The target is a bacterial protein from Halalkalibacterium halodurans, catalogued as a reductase of riboflavin (vitamin B2) biosynthesis; the sequence shown may be one domain of it. The binder is an antibody Fv, a heavy and a light variable domain. No binding has been measured here: structures and outcomes alike are computed, and every effect is a prediction.

Target sequence: MLFPYKSAQRKIAMGLISFMPKEKEIKKLQKTIDLYEKETEWELFLWKVEDDYVAVIGVCHLANGDAELHHLGVNPSFRQEGLGKRLIEEVKRRLEGRLLPTKETRAFFDVCQDD

Starting antibody, heavy and light chains: VH: QVQLVQSGAEVKKPGSSVKVSCKASGGTLSNYYVSWVRQAPGQGLEWMGGIEVEYGETNYAQKFQGRVTITADESTSTAYMELSSLRSEDTAVYYCARIRWLRRLSGLDVWGQGTTVTVSS VL: QSVLTQPPSVSEAPRQRVTISCSGSSSNMENRAINWYQQLPGKAPKLLIYYNSSRPSGVSDRFSGSKSGTSASLAISGLQSEDEADYYCAASDKNLGTTVFGGGTQLTVL

Structure prediction before any mutation:
Amino acid sequence: MLFPYKSAQRKIAMGLISFMPKEKEIKKLQKTIDLYEKETEWELFLWKVEDDYVAVIGVCHLANGDAELHHLGVNPSFRQEGLGKRLIEEVKRRLEGRLLPTKETRAFFDVCQDD
Amino acid sequence: QVQLVQSGAEVKKPGSSVKVSCKASGGTLSNYYVSWVRQAPGQGLEWMGGIEVEYGETNYAQKFQGRVTITADESTSTAYMELSSLRSEDTAVYYCARIRWLRRLSGLDVWGQGTTVTVSS
Amino acid sequence: QSVLTQPPSVSEAPRQRVTISCSGSSSNMENRAINWYQQLPGKAPKLLIYYNSSRPSGVSDRFSGSKSGTSASLAISGLQSEDEADYYCAASDKNLGTTVFGGGTQLTVL
Repeated sequence: MLFPYKSAQRKIAMGLISFMPKEKEIKKLQKTIDLYEKETEWELFLWKVEDDYVAVIGVCHLANGDAELHHLGVNPSFRQEGLGKRLIEEVKRRLEGRLLPTKETRAFFDVCQDD
Repeated sequence: QVQLVQSGAEVKKPGSSVKVSCKASGGTLSNYYVSWVRQAPGQGLEWMGGIEVEYGETNYAQKFQGRVTITADESTSTAYMELSSLRSEDTAVYYCARIRWLRRLSGLDVWGQGTTVTVSS
Repeated sequence: QSVLTQPPSVSEAPRQRVTISCSGSSSNMENRAINWYQQLPGKAPKLLIYYNSSRPSGVSDRFSGSKSGTSASLAISGLQSEDEADYYCAASDKNLGTTVFGGGTQLTVL
């Protein structure tokens, strides 16, 4: 199930974001999570399986109702279950506009478009 | 266009409960967060709480914690707000309003017509 | 007292411009988007501005919003008699998911 990020989950969320190649440095990771905490247009969501948060998806909302996909991190133990695609599809279903890739997410996003 | 249609006006005695319904017409609530906002006579807007309809997650204003229960029935596209232990100060118009869950912080874009609840002896 | 402070009333002549302020503490304002609502007499509120300055489809460009630090403003240009209404600012707490409204401002067009 998809849950909004709350500051109490900062450490768990940072760990999940750190699965992305460009989010390995602690200072970069702190800036990323601070962005999601401070800016209303930037929203981070966690995916929970039973009692564990196993994936994270981050978007930036645009004025026209579209959203940009900025972060997608999946615990390696859950990747073979298609969880990344499922997160993208869940976000797409809930948007009134389109979900757009960014430089950091385009390769993964394009793979998820091919059924 | 989607409309939120609320249940009719109610007159209640102190100490009782009221349950107001909010039904989406011309659409669904499945991807939406529904908020409840009240307005006492001559007063401003006061947020009471809300619910993510599909997953059933709720948030309540601290002032109403313990007295308010917000629920939703996705299959009928209807949200409900129940306020217990009514007092005369609870006399108000009660509104439901929605926003897409993913953008729950961007503002309430569709509002119901309001339900007048009068609490009197 | 409301967490977000608005003037109780403002008035201005037709075709002129009016500004309605909304202020609060750093914790209630600096990291939060401000939304604005119009409430015509006897009607439900209507969203005018979201994310500080964005207009929903169908809202006139006579309405504009801005935010700087702990202060936000709604400006209405080319005032018309149908603009007579109560106006509310609102902010949502990203971490708690709660919403607060300002006390409201009654606009009179003289």

Residues are numbered sequentially along each chain as shown, not by an antibody scheme.

The site on the target combines several surfaces. The N-terminal strand, Met1 to Pro4, and the strand from Trp42 to Phe45 offer mostly nonpolar side chains, with Glu43 among them. A helix contributes Glu90, Val91, Arg93 and Arg94, leading into Leu95 and Glu96. The loop at Glu39 to Glu41 and the strand residues His61 and Leu62 complete it. In the starting model the heavy chain covers most of this area through its second and third CDR loops, while the light chain sits over the stretch from Tyr36 to Trp42.

Each design below changes the parent sequence, meaning the best design so far.

## Design 1: heavy R100P and light A33S

Two changes go in together. Heavy Arg100, in CDR-H3, forms a salt bridge with target Glu96. Light Ala33, in CDR-L1, rests against target Thr40.

Here is the call for heavy R100P with light A33S: predicted binding is up. The pair is carried forward into the parent sequence.

Heavy Pro100 keeps only a slight contact with Glu96, and light Ser33 stays against Thr40. Heavy Tyr55 loses its packing with Leu2, and light Asn31 its packing with Lys38. These contacts do not explain the gain, and the two changes are not separated. What the model does show is that the salt bridge at Glu96 can be given up.

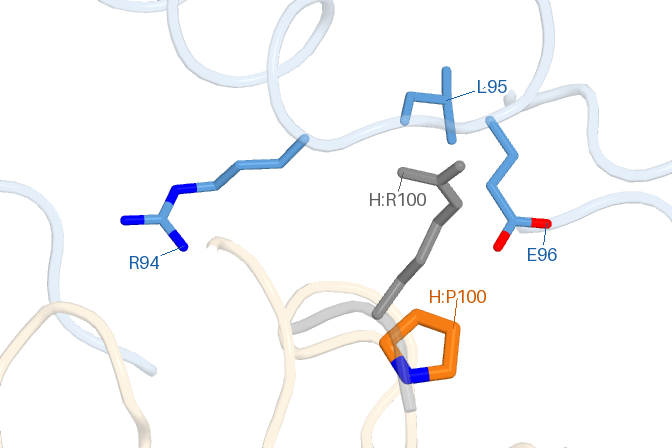
Close-up of heavy R100P with target residues Arg94, Leu95 and Glu96; the old side chain is gray, the new one orange and the target's residues blue. In every panel, a dashed line is a polar contact in that particular model; the discussion ignores those that don't recur across predictions.

## Design 2: light S33T and light Y50W

Both changes are in the light chain. Ser33 sits against target Thr40. Tyr50, a framework residue, makes only marginal contact with target Ala63.

Swapping in light S33T and Y50W is predicted to leave the binder a far weaker binder of the target. The parent sequence stays as it is.

The model does not settle on a trustworthy placement, so no new contacts can be read for Thr33 or Trp50. Both new side chains are larger than the old ones, and crowding is a possible reason, but the result cannot be assigned to either change.

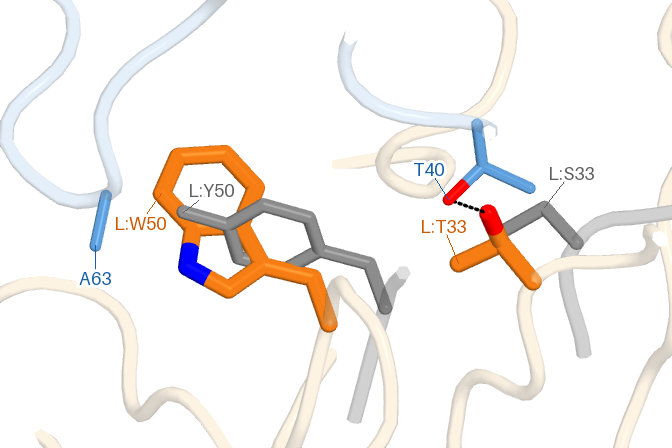
Close-up of light S33T and light Y50W with target residues Thr40 and Ala63.

## Design 3: heavy W101F

Heavy Trp101 lies in the middle of CDR-H3. In the current parent sequence it packs against target Leu2, Pro4, Phe45 and Arg94. The change replaces its double ring with a smaller single one.

Entry note: the heavy W101F variant of this binder is predicted to bind the target more tightly than the running best. Phe101 joins the parent sequence.

Phe101 keeps all four of the tryptophan's contacts. Around it, heavy Tyr55 regains packing with Leu2, and the backbone of heavy Arg104 gains a hydrogen bond to Glu43, while heavy Leu102 loses its packing with His61. A likely reason is that the smaller aromatic ring still covers the nonpolar patch while letting its neighbors settle better.

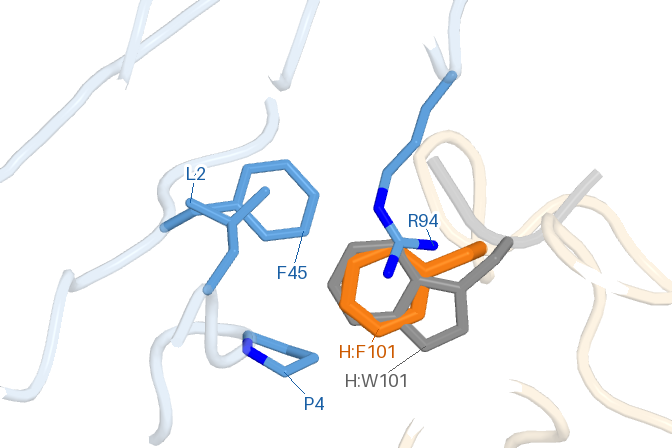
Close-up of heavy W101F with target residues Leu2, Pro4, Phe45 and Arg94.

## Design 4: heavy R103Y and heavy R104K

These neighbors sit late in CDR-H3. Arg103 packs against target His61. Arg104 does more: it contacts Pro4 and Glu43, forms a salt bridge with Glu43, and hydrogen-bonds through its side chain to the backbone of Tyr5. Its own backbone also hydrogen-bonds to Glu43.

Here is the call for heavy R103Y with R104K: predicted binding is far down. Both arginines stay in the parent sequence.

The variant has no reliable modelled placement. Lysine keeps the positive charge at 104, so loss of charge there cannot be the explanation. It does lack arginine's broad, multiply hydrogen-bonding end group, which may matter, but Tyr103 changes at the same time and the two effects stay entangled.

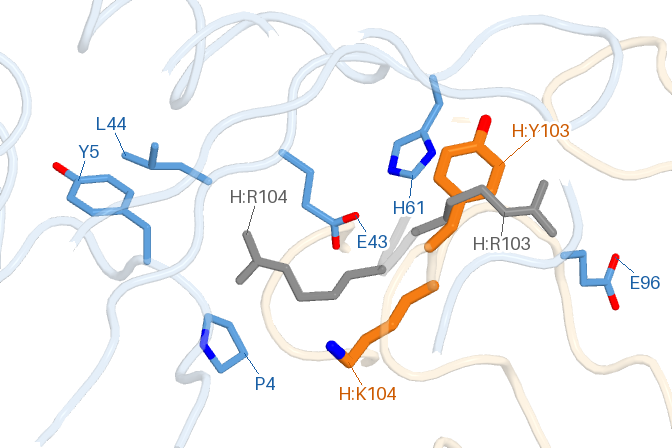
Close-up of heavy R104K and heavy R103Y with target residues Pro4, Tyr5, Glu43, Leu44, His61 and Glu96.

## Design 5: heavy R104F

This design changes Arg104 alone. The arginine being replaced has the same contacts as before: Pro4, the backbone of Tyr5, and Glu43 through both side chain and backbone.

Swapping in heavy R104F is predicted to leave the binder a far weaker binder of the target. Arg104 is retained.

Again the model gives no dependable position for the new side chain. With one change only, the loss belongs to position 104. Phenylalanine can pack, but it carries no charge to pair with Glu43 and has no side-chain group to hydrogen-bond with the Tyr5 backbone, which is the probable reason.

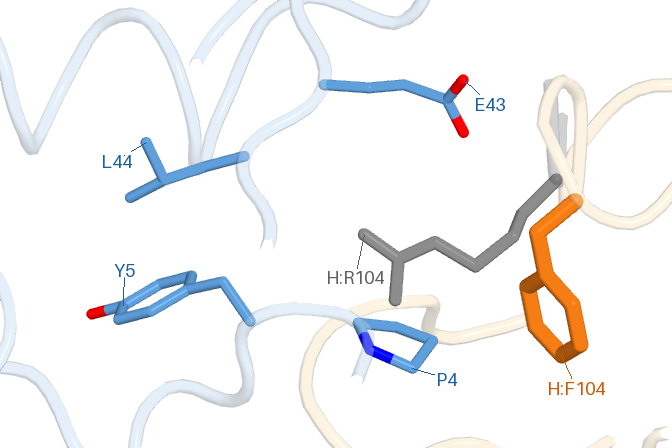
Close-up of heavy R104F with target residues Pro4, Tyr5, Glu43 and Leu44.

## Design 6: heavy L102V

Heavy Leu102 reaches into a largely nonpolar part of the site, packing against target Phe45, Val91, Arg94 and Leu95. Its backbone hydrogen-bonds to His61. Valine is also nonpolar, but shorter.

Entry note: the heavy L102V variant of this binder is predicted to bind the target far less tightly than the running best. Leu102 stays.

No confident arrangement emerges for Val102, so the loss cannot be traced contact by contact. The plain inference is size: valine fills less of the space between Phe45, Val91 and Leu95.

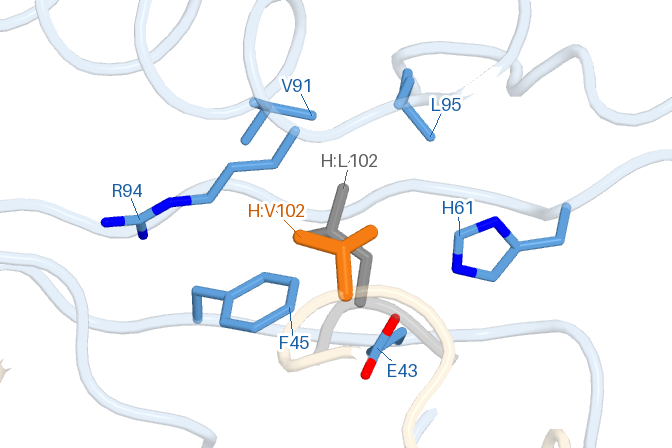
Close-up of heavy L102V with target residues Glu43, Phe45, His61, Val91, Arg94 and Leu95.

## Design 7: heavy E54S and heavy Y55L

Both changes fall in CDR-H2. Glu54 forms salt bridges with target Arg93 and Arg94, though it also lies near Glu90, which has the same charge. Tyr55 packs against Met1 and Leu2, and its side chain hydrogen-bonds to the Leu2 backbone and to Arg94.

Here is the call for heavy E54S with Y55L: predicted binding is flat. The parent sequence is not updated.

Ser54 makes only faint contact with Met1 and Arg94, and Leu55 packs against Met1 and Phe3. The salt bridges and the tyrosine's hydrogen bonds disappear, yet the prediction hardly moves. Relief from the repulsion near Glu90 may offset part of the loss, but the pair cannot show what either change does alone.

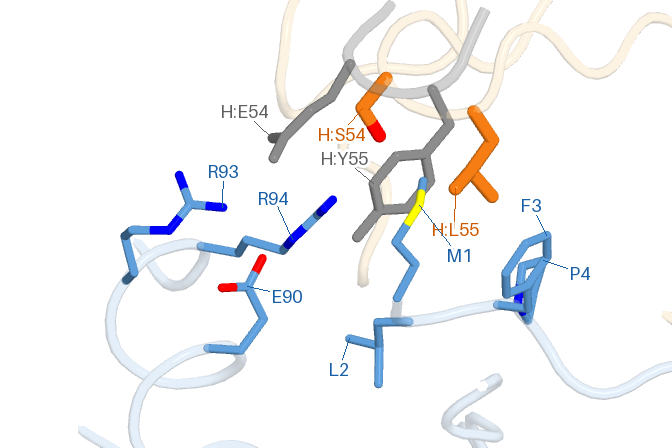
Close-up of heavy Y55L and heavy E54S with target residues Met1, Leu2, Phe3, Pro4, Glu90, Arg93 and Arg94.

## Design 8: heavy R104F and light N95S

Phenylalanine returns at heavy 104, in place of the arginine that pairs with Glu43. It comes with a change in CDR-L3, where the side chain of light Asn95 hydrogen-bonds to the backbone of target Ser7.

Swapping in heavy R104F with light N95S is predicted to leave the binder a far weaker binder of the target. Neither change is kept.

This time the contacts can be read. Phe104 only grazes Glu43, and light Ser95 meets Ser7 through a bond between the two backbones. The backbone of heavy Arg103 picks up a hydrogen bond to Glu43, while that of Leu102 loses its bond to His61. Losing arginine's charge at Glu43 is the likely main cause, since R104F alone has a similar predicted effect; the share due to Ser95 is unknown.

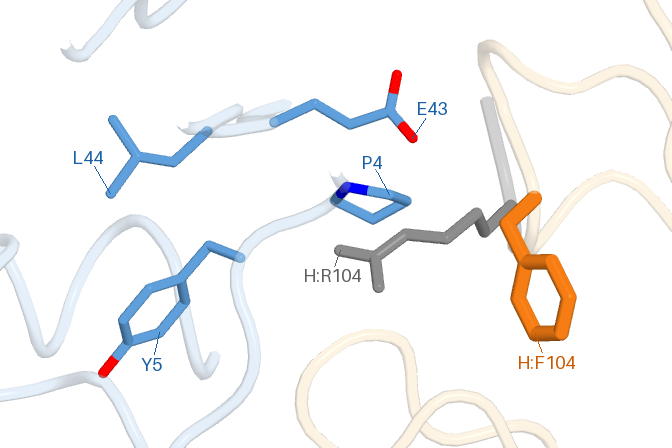
Close-up of heavy R104F with target residues Pro4, Tyr5, Glu43 and Leu44.

## Design 9: heavy Y55K

Heavy Tyr55 is changed on its own, with Glu54 left in place. The tyrosine packs against Met1 and Leu2 and hydrogen-bonds to the Leu2 backbone and to Arg94.

Entry note: the heavy Y55K variant of this binder is predicted to bind the target more tightly than the running best. Lys55 enters the parent sequence.

Lys55 packs against Met1 and Phe3, and its side chain still hydrogen-bonds to the Leu2 backbone. It also sits near Arg94, a like charge that the model evidently tolerates. Light Ser33 regains its packing with Thr40. Lysine's long chain, nonpolar along its length and polar at its tip, probably suits a spot that offers both kinds of contact.

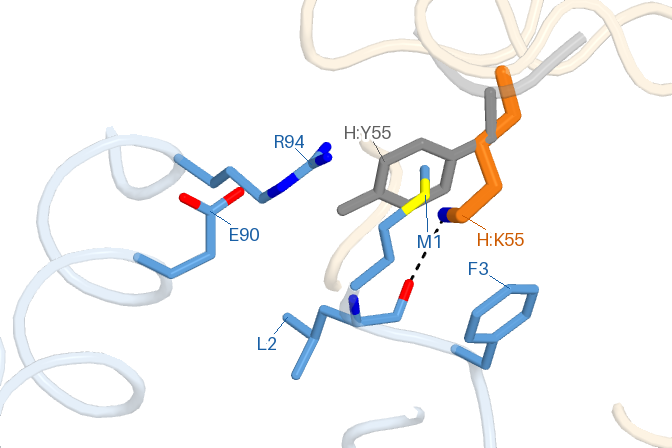
Close-up of heavy Y55K with target residues Met1, Leu2, Phe3, Glu90 and Arg94.

## Design 10: heavy R98N and light N95H

Heavy Arg98, at the start of CDR-H3, has only a slight contact with target Glu96. Light Asn95 is more engaged, its side chain hydrogen-bonding to Ser7 at both backbone and side chain.

Here is the call for heavy R98N with light N95H: predicted binding is far down. The parent sequence stands.

Heavy Asn98 has no lasting contact with the target. Light His95 lies loosely near Tyr5, Lys6, Ser7 and Glu37 without the hydrogen bonds to Ser7. The backbone bond from heavy Arg104 to Glu43 is lost as well, as is the packing of light Ser33 on Thr40. The missing Ser7 bonds are a reasonable suspect, but the two changes are not separated.

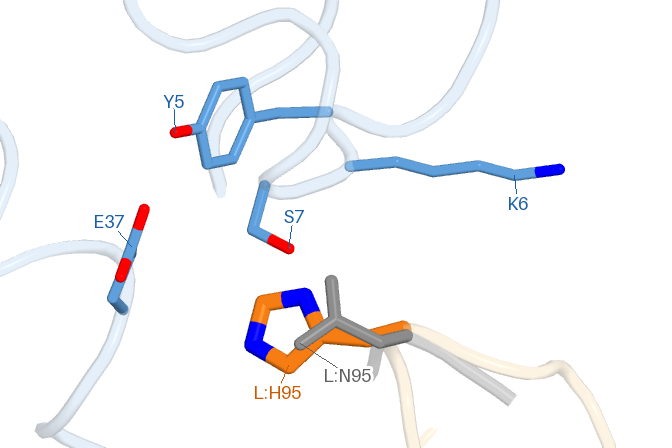
Close-up of light N95H with target residues Tyr5, Lys6, Ser7 and Glu37.

## Design 11: heavy N31I

Heavy Asn31, in CDR-H1, hydrogen-bonds to target Arg93 and packs against Arg94. Isoleucine offers bulk but no polar group.

Swapping in heavy N31I is predicted to leave the binder an equally good binder of the target. With no gain, Asn31 remains.

Ile31 keeps the packing against Arg94 and loses the hydrogen bond to Arg93; light Ser33 again drops its packing with Thr40. The inference is that the bond to Arg93 adds little here.

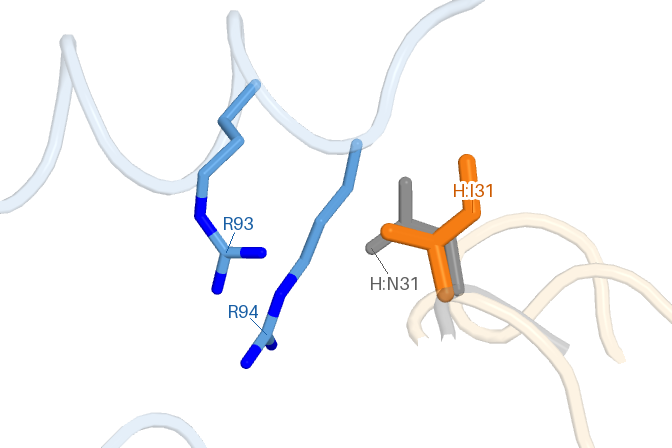
Close-up of heavy N31I with target residues Arg93 and Arg94.

## Design 12: heavy E54N and heavy L102K

Heavy Glu54 pairs with target Arg93 and Arg94, close to Glu90. Heavy Leu102 packs among Phe45, Val91, Arg94 and Leu95, with its backbone bonded to His61. One change removes a negative charge and the other brings in a positive one.

Entry note: the heavy E54N, L102K variant of this binder is predicted to bind the target far less tightly than the running best. Both original residues stay.

No credible placement is available for either new side chain. A charged lysine is poorly suited to nonpolar surroundings beside Arg94, which probably contributes, but the loss of Glu54 may add to it.

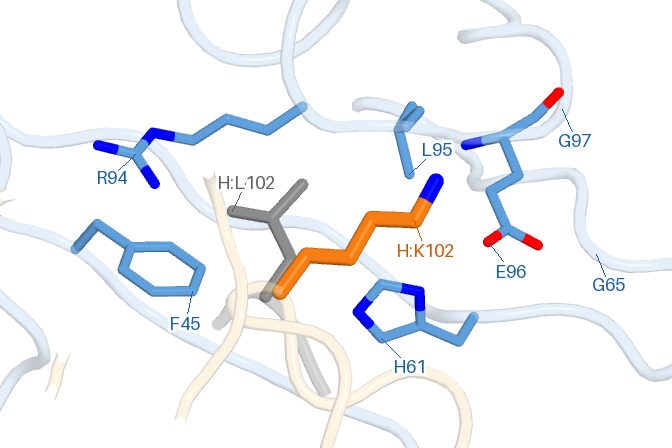
Close-up of heavy L102K, laid onto the earlier design's pose, with target residues Phe45, His61, Gly65, Arg94, Leu95, Glu96 and Gly97.

## Design 13: heavy N31S and light Y51S

Two residues become serine. Heavy Asn31 hydrogen-bonds to target Arg93 and packs against Arg94. Light Tyr51, in CDR-L2, packs against Thr40 and Glu41.

Here is the call for heavy N31S with light Y51S: predicted binding is up. Both serines are carried forward.

Heavy Ser31 still packs against Arg94, and light Ser51 against Thr40. Heavy Arg103 gains a salt bridge with Glu41, and the side chain of heavy Arg104 gains a hydrogen bond to the Tyr5 backbone. Lys55 is no longer close to Arg94, and light Ser33 loses its packing with Thr40. The smaller residue at light 51 may leave Glu41 free for Arg103, though the pair is untested as single changes.

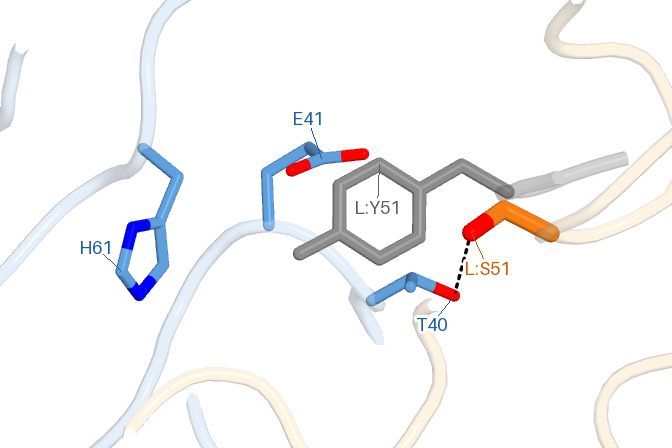
Close-up of light Y51S with target residues Thr40, Glu41 and His61.

## Design 14: heavy R104W and light N95R

Heavy Arg104 again holds Glu43 by charge and backbone and reaches the Tyr5 backbone. Light Asn95 hydrogen-bonds to Ser7. The first change gives up a positive charge; the second adds one.

Swapping in heavy R104W with light N95R is predicted to leave the binder a far weaker binder of the target. The parent sequence is unchanged.

The model finds no firm position for either side chain. Tryptophan, like phenylalanine, cannot answer the charge of Glu43, a likely part of the loss; the effect of light Arg95 cannot be isolated.

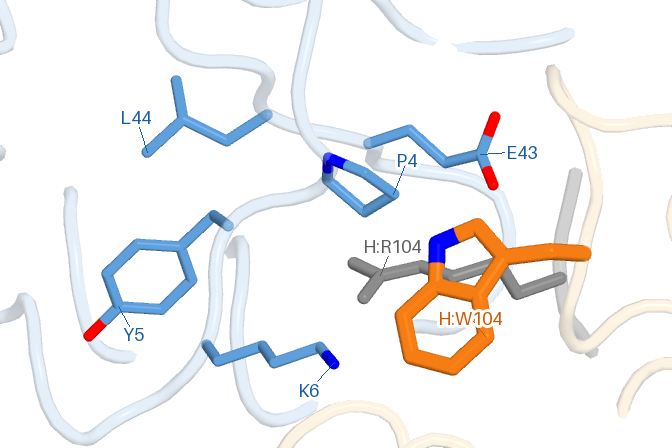
Close-up of heavy R104W with target residues Pro4, Tyr5, Lys6, Glu43 and Leu44.

## Design 15: heavy S31N and heavy F101N

Heavy Ser31 packs against target Arg94; the change restores the asparagine of earlier parents. Heavy Phe101 packs against Leu2, Pro4, Phe45 and Arg94, and asparagine there is small and polar.

Entry note: the heavy S31N, F101N variant of this binder is predicted to bind the target far less tightly than the running best. Neither change is adopted.

No new contacts can be read with confidence. Asparagine at 31 is compatible with good earlier designs, so the more likely problem is at 101, where a polar side chain replaces an aromatic ring on a nonpolar patch.

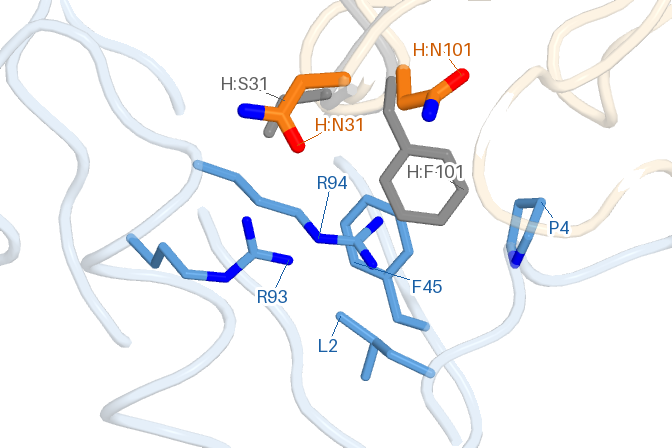
Close-up of heavy F101N and heavy S31N with target residues Leu2, Pro4, Phe45, Arg93 and Arg94.

## The best design

The overall best is Design 13. It carries heavy N31S, Y55K, R100P and W101F, with light A33S and Y51S, and is predicted to bind far better than the starting antibody.

Final antibody, heavy and light chains: VH: QVQLVQSGAEVKKPGSSVKVSCKASGGTLSSYYVSWVRQAPGQGLEWMGGIEVEKGETNYAQKFQGRVTITADESTSTAYMELSSLRSEDTAVYYCARIPFLRRLSGLDVWGQGTTVTVSS VL: QSVLTQPPSVSEAPRQRVTISCSGSSSNMENRSINWYQQLPGKAPKLLIYSNSSRPSGVSDRFSGSKSGTSASLAISGLQSEDEADYYCAASDKNLGTTVFGGGTQLTVL

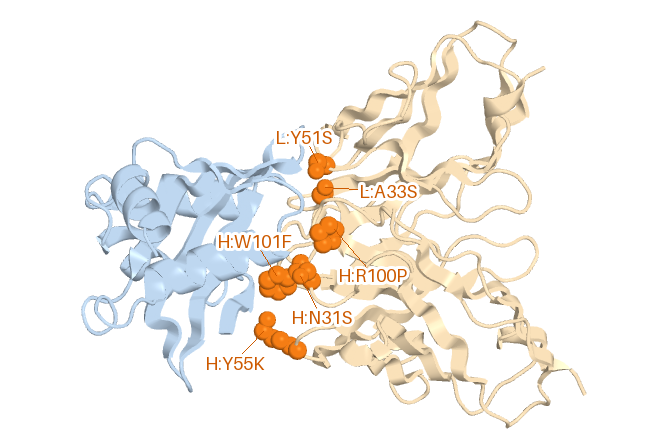
The whole final complex, with the target pale blue, the binder pale orange and the side chains that differ from the start shown as orange spheres.

## What this target wants from a binder

The predictions favor a CDR-H3 that combines nonpolar packing with positive charge. Heavy 101 wants an aromatic side chain over Leu2, Pro4 and Phe45: phenylalanine is favored over tryptophan, and asparagine appears in a far weaker pair. Heavy 102 wants leucine, since valine alone is predicted to cost a great deal and lysine fares badly in a pair. Heavy 104 wants arginine facing Glu43 and the Tyr5 backbone. Phenylalanine fails there even alone, and lysine and tryptophan appear only in much weaker pairs. Arginine at heavy 103 is worth keeping for His61 and Glu41, though its own weight is untested.

Around this core there is more freedom. Heavy 55 favors lysine, which reaches Met1, Phe3 and the Leu2 backbone. Heavy 31 accepts asparagine, isoleucine or serine, so a small residue against Arg94 is enough. Glu54 pairs with Arg93 and Arg94, but its value is unsettled. The salt bridge from heavy 100 to Glu96 looks dispensable.

On the light chain, small residues at 33 and 51 appear in the improved designs, always with a partner change. Asn95 is best left to bond with Ser7, because every design that replaces it is far weaker, though never by that change alone. Lys94, never varied, hydrogen-bonds to the backbone of Tyr36, Glu39 and Trp42 and is a sensible residue to keep. Above all, the predictions advise against uncharged residues opposite Glu43 and against shortened or polar side chains in the nonpolar center.